# A nanobody against ferrous iron transport protein A

The target is ferrous iron transport protein A from Bacillota.

Target sequence: MPLTMVNVGEVNKIRKIGGNEETRRFLENLGFVAGSEVTVLSTIGGNVIVNIKDSRIAINQDMARHIMV

Starting nanobody, numbered sequentially along the chain: QVQLVESGGGVVQTGDSLMLSCTVSGHTSSVLVMGWFRQTPRKQREFVAAIDNVFNELIYGNSVKGRFTVSRDNAKNMVYLRMNSLKPEDTAVYFCAVSLFYSGPQRRPDEYNYWGQGTQVTVSS

Predicted complex (target, then binder):
Amino acid sequence: MPLTMVNVGEVNKIRKIGGNEETRRFLENLGFVAGSEVTVLSTIGGNVIVNIKDSRIAINQDMARHIMV
Amino acid sequence: QVQLVESGGGVVQTGDSLMLSCTVSGHTSSVLVMGWFRQTPRKQREFVAAIDNVFNELIYGNSVKGRFTVSRDNAKNMVYLRMNSLKPEDTAVYFCAVSLFYSGPQRRPDEYNYWGQGTQVTVSS
Repeated sequence: MPLTMVNVGEVNKIRKIGGNEETRRFLENLGFVAGSEVTVLSTIGGNVIVNIKDSRIAINQDMARHIMV
Repeated sequence: QVQLVESGGGVVQTGDSLMLSCTVSGHTSSVLVMGWFRQTPRKQREFVAAIDNVFNELIYGNSVKGRFTVSRDNAKNMVYLRMNSLKPEDTAVYFCAVSLFYSGPQRRPDEYNYWGQGTQVTVSS
């Protein structure tokens, strides 16, 4: 399911990154790769704040829905 | 894809004010940070100012704090830099930049995903 549909505070394992090649490269460069753990910490104003590889990063919901867990 | 076009640069006198504008177009809903950098010959790009769309936080470079103001109009997809009390040391090419992620204060050029072509600001003595 898309990362935008998981529960806050729940640890999830990334299965794949969708979208076009540009989107995949962008997300992969931030650490969103298959097999990595991701936790949604909060949502604010259409943005998703996550912990990925011990980093706190926000991305827009349009980007986050490409992260499949 | 996001495209940026700066405008408002020019030649001014010491002590003058100037406002730069940046038009942001394309996939603008993904933009989380809007920033300004500047560059003089033989130097790396220097951070000037930024504003984010997550916490609406404003950050400034030490050399411009108190003189420059960054702002945005998300309805028009514009970011602005108001520059007051300009000095010859402010002479540079000014770049608008955006980031598609937020990871706290983002002062480094490598944290920004898209860049404008720059606009020249020259402050005469």

All structures here are computer models, and every effect on binding is predicted from them rather than measured.

## CDR1 and the target strand ending at N60

The first candidate, L32->R, is predicted to impair binding severely. In the starting design, this CDR1 leucine rests against target N47, A58 and I59. With arginine there is no reliable pose, probably because a long, charged side chain is hard to accommodate on that largely nonpolar patch. The starting design remains the running best.

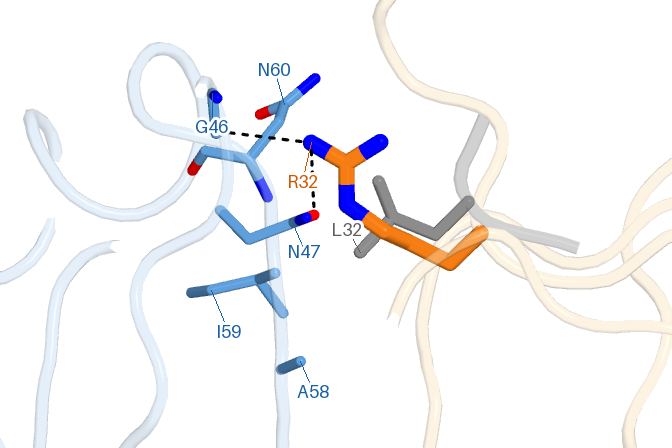
L32->R beside target N47, A58, I59 and N60, with the old side chain gray, the new one orange and target residues blue. Throughout, dashed lines are the polar contacts of just the one model drawn; the text follows the consensus of the predictions, so the two can differ.

With S29->Y/S103->P, predicted affinity falls sharply. Binder S29 normally hydrogen-bonds through its backbone to target N60, while S103 in CDR3 grazes target R56 and I57. The model cannot place this candidate confidently. Tyrosine may crowd CDR1, or proline may distort CDR3 right after binder Y102, which makes a backbone hydrogen bond to target A58.

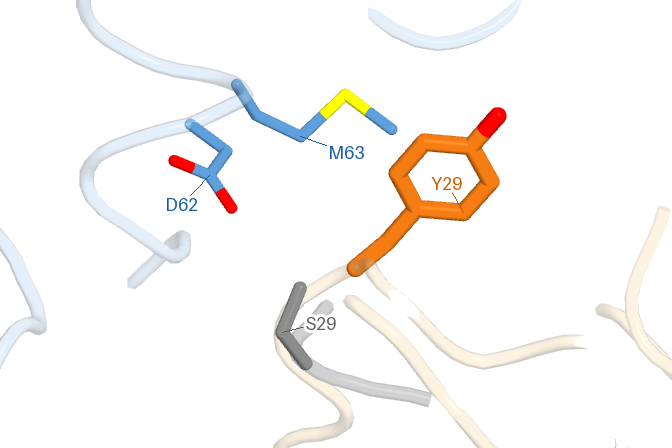
S29->Y, laid onto the earlier design's pose, near target D62 and M63.

## CDR2 and CDR3 around target I44 and F26

F55->Y is predicted to improve binding and becomes the running best. Both rings lie against target I44, so the contacts do not explain the gain. Tyrosine keeps the aromatic face and adds a hydroxyl, which may suit a partly exposed site.

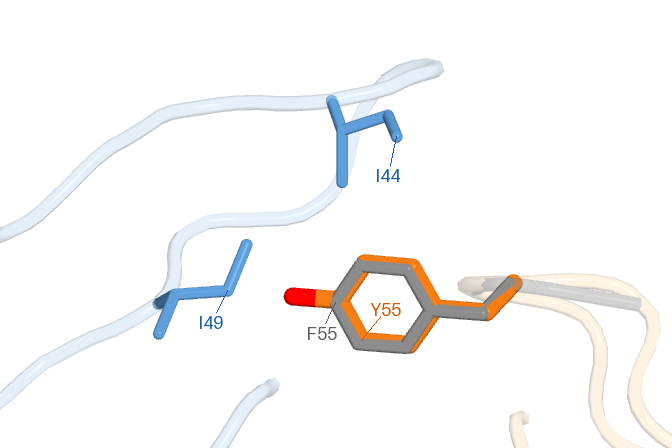
F55->Y near target I44 and I49.

The modelled interaction gets much weaker with L100->V/S103->G, and no dependable pose emerges. Binder L100 leans on F26 in a target helix, which the shorter valine may struggle to reach. Glycine at 103 could also loosen the loop, and the two effects cannot be separated.

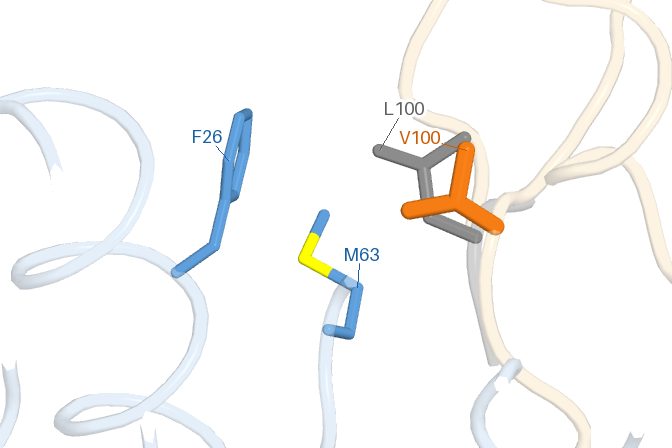
L100->V near target F26 and M63.

For D52->S/Y55->F, predicted affinity is far lower, and the binder's placement becomes uncertain. Phenylalanine undoes the earlier gain beside target I44, but it was compatible with the starting pose. That casts suspicion on losing binder D52, which has no steady target contact but might support CDR2's shape.

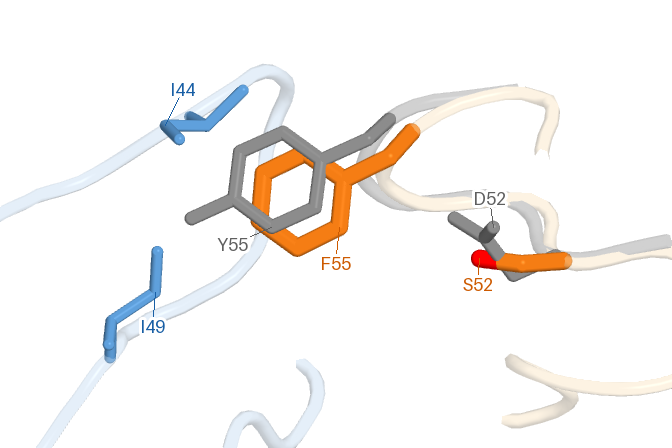
D52->S/Y55->F, with target I44 and I49.

Predicted affinity rises with F101->Y/Y102->L, which joins Y55 in the running best. Binder Y101 covers the same hydrophobic cluster as the phenylalanine did: target F26, L30 and I57. L102 gives up the old ring's packing against target A58 but retains the backbone-to-backbone hydrogen bond to it. In CDR2, V54 now settles against target I44 and N47, suggesting a better overall seating, though neither change can take the credit alone.

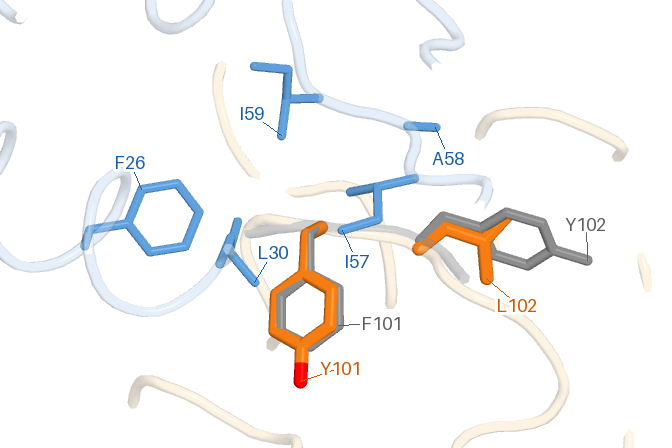
F101->Y/Y102->L among target F26, L30, I57, A58 and I59.

## CDR3 beside target A58 and F26

L102->I is predicted to be very harmful. The backbone bond to target A58 survives, but neighboring binder Y101 loses touch with target I57. Isoleucine has the same mass as leucine but branches closer to the backbone, which may nudge the adjacent ring out of place.

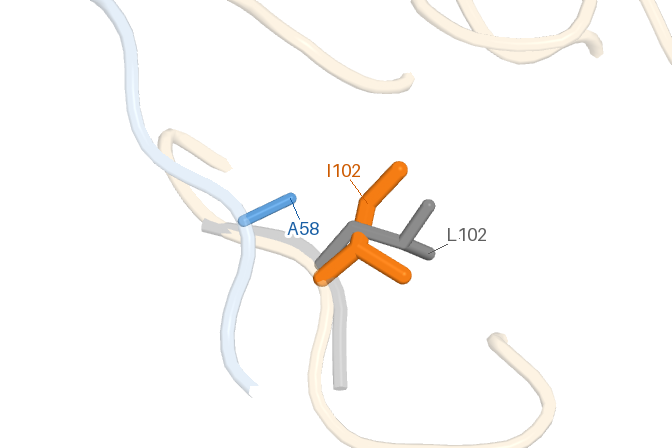
L102->I next to target A58.

N53->Y/N113->W makes the modelled interaction far weaker. Binder position 53 only brushes target N47 with either side chain. At 113, tryptophan keeps asparagine's contact with target F26 and also reaches target N29. Meanwhile, binder L32 loses a contact it has picked up with target N60, and binder V54 leaves target I44. The added bulk may gain surface in one place by shifting the binder elsewhere.

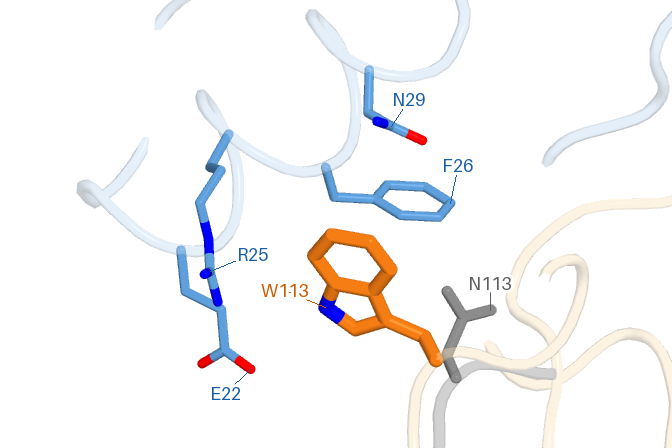
N113->W near target E22, R25, F26 and N29.

## CDR1 against target N47, N60 and D62

The candidate L32->H/N113->I is predicted to impair binding greatly and has no trustworthy pose. Histidine puts a flat, polar ring where leucine meets target N47, A58, I59 and N60. Isoleucine might seem a natural partner for target F26, but its own effect is unknown. The outcome at least agrees with the sensitivity of binder position 32 seen with arginine.

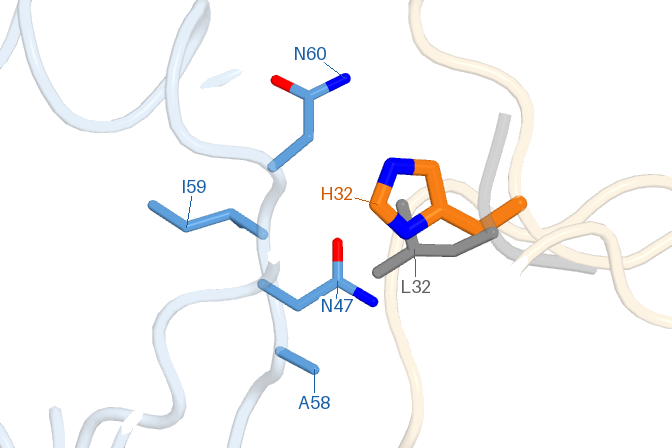
L32->H beside target N47, A58, I59 and N60.

Predicted affinity also falls steeply with S29->N/L32->F, and the model cannot settle on a complex. In the running best, binder S29 hydrogen-bonds to target D62 as well as N60, and asparagine may disturb that geometry. Phenylalanine keeps position 32 hydrophobic, so if it is responsible, size or shape is the likely problem.

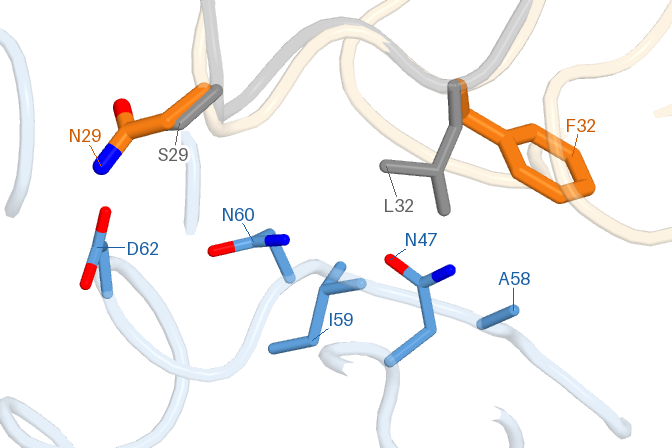
S29->N/L32->F, laid onto the earlier design's pose, with target N47, A58, I59, N60 and D62.

S30->H/S103->R is predicted to be helpful and is carried into the running best. Both serines only skim the target. Binder H30 now lies against target N60 and D62, a polar surface that suits its ring, and R103 rests on target I57, presumably through its aliphatic stem. This packing seems to outweigh the loss of binder S29's hydrogen bond to target D62 and of binder Q1's backbone bond to target E22. How the gain divides between the changes is unknown.

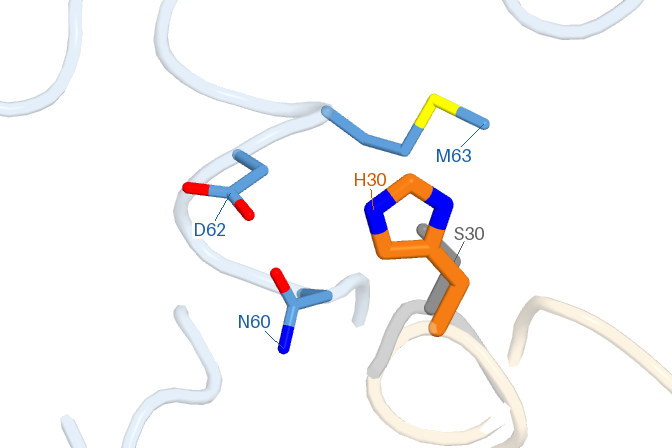
S30->H near target N60, D62 and M63.

## The side chains facing target I44, A58 and L30

With Y55->S, the modelled interaction gets much weaker and the pose is no longer reliable. Serine keeps a hydroxyl but lacks the ring that covers target I44. Taken with the phenylalanine result, this suggests that the ring supplies the essential contact and tyrosine's hydroxyl is a refinement.

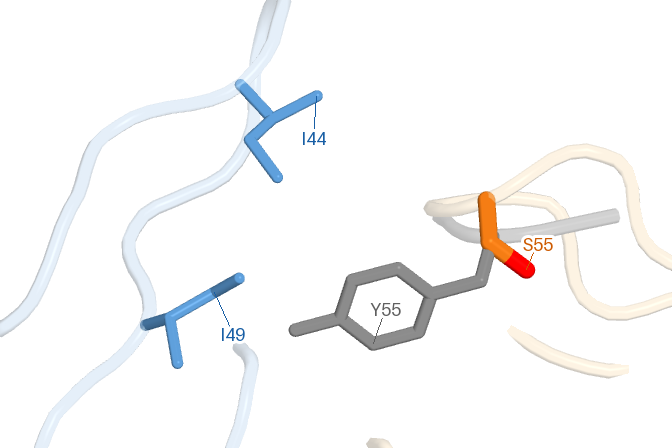
Y55->S near target I44 and I49.

L32->W/Y101->G is predicted to be severely harmful, leaving no convincing pose. Tryptophan brings a much larger side chain to the leucine's site by target A58 and I59, while glycine removes the ring that covers target F26, L30 and I57. Either could plausibly account for the loss.

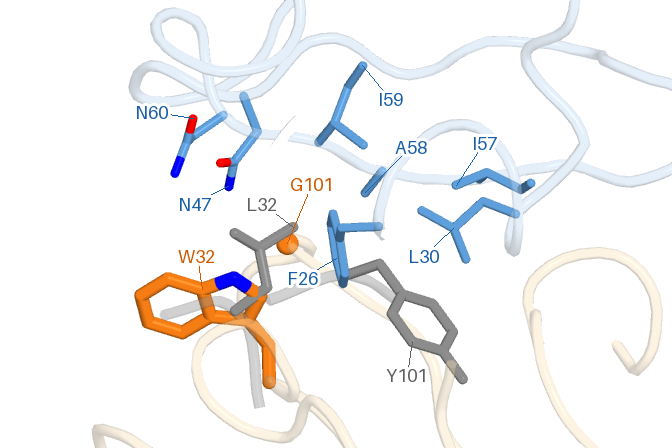
L32->W/Y101->G among target F26, L30, N47, I57, A58, I59 and N60.

## CDR3 and CDR1 along the target strand and helices

Predicted affinity is lower for L102->W/R103->V. Tryptophan keeps the backbone bond to target A58 and adds packing against target R56 and A58, and valine still contacts target I57. However, binder Y101 loses I57, and binder V54 slides from target I44 and N47 to I49. The large ring may win its contacts at the expense of the overall fit, although losing arginine could also matter.

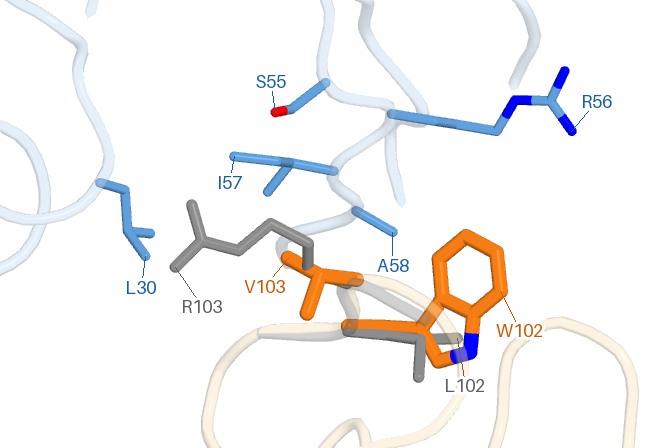
L102->W/R103->V with target L30, S55, R56, I57 and A58.

S29->A/L100->Y is predicted to impair binding. Alanine preserves the hydrogen bond to target N60, as expected for one made by the backbone. Tyrosine keeps leucine's contact with target F26 and extends to M63, but binder H30 comes away from target D62. Either the larger ring or the missing serine hydroxyl might unsettle CDR1.

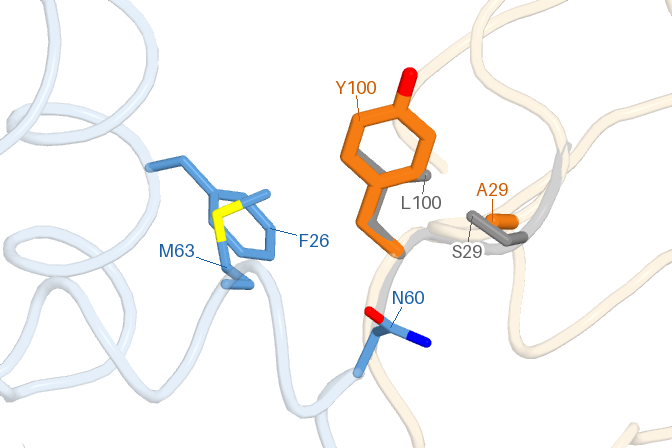
S29->A/L100->Y near target F26, N60 and M63.

With H30->S/L102->W, predicted affinity falls. Serine gives up histidine's packing and only grazes target N60. Tryptophan again meets target R56 and A58 with the backbone bond intact, and binder N53 gains a backbone hydrogen bond to target N47. Once more, binder Y101 loses target I57 and binder V54 trades target I44 and N47 for I49. The repeated rearrangement points to W102 as its cause, though losing histidine may contribute to the outcome.

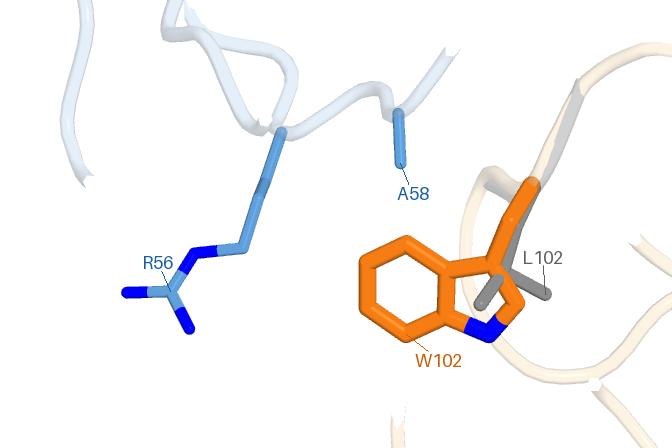
L102->W beside target R56 and A58.

## The complex and the target's preferences

The best design overall carries S30->H/F55->Y/F101->Y/Y102->L/S103->R. Its modelled interface is confident, and its predicted affinity is much higher than the starting nanobody's.

Final sequence: QVQLVESGGGVVQTGDSLMLSCTVSGHTSHVLVMGWFRQTPRKQREFVAAIDNVYNELIYGNSVKGRFTVSRDNAKNMVYLRMNSLKPEDTAVYFCAVSLYLRGPQRRPDEYNYWGQGTQVTVSS

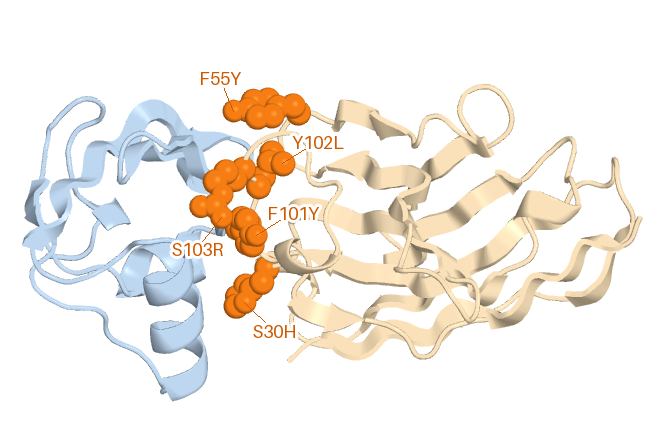
The whole final complex, with the target pale blue, the binder pale orange and side chains that differ from the start shown as orange spheres.

The predictions favor a binder that covers the target's hydrophobic patches while keeping backbone hydrogen bonds from binder 102 to target A58 and from binder 29 to target N60. In CDR3, that means leucine at 100 against target F26, an aromatic ring at 101 over target F26, L30 and I57, and leucine at 102. In CDR1, leucine at 32 fits against target N47, A58, I59 and N60, and no replacement tried gives a reliable pose. CDR2 needs a ring at 55, preferably tyrosine, on target I44, with binder V54 alongside.

Around the edges, the models favor keeping serine at binder 29 and pairing histidine at 30, against target N60 and D62, with arginine at 103, against target I57. Binder Q1 and Y114 supply hydrogen bonds to target E22.

The predictions argue against charge or extra bulk at binder 32, stripping the rings from 55 or 101, and isoleucine or probably tryptophan at 102. Binder D52 is safest left alone. Larger side chains at 100, 102 and 113 reach more of the target, but in these candidates they come with lost contacts elsewhere and weaker predicted binding.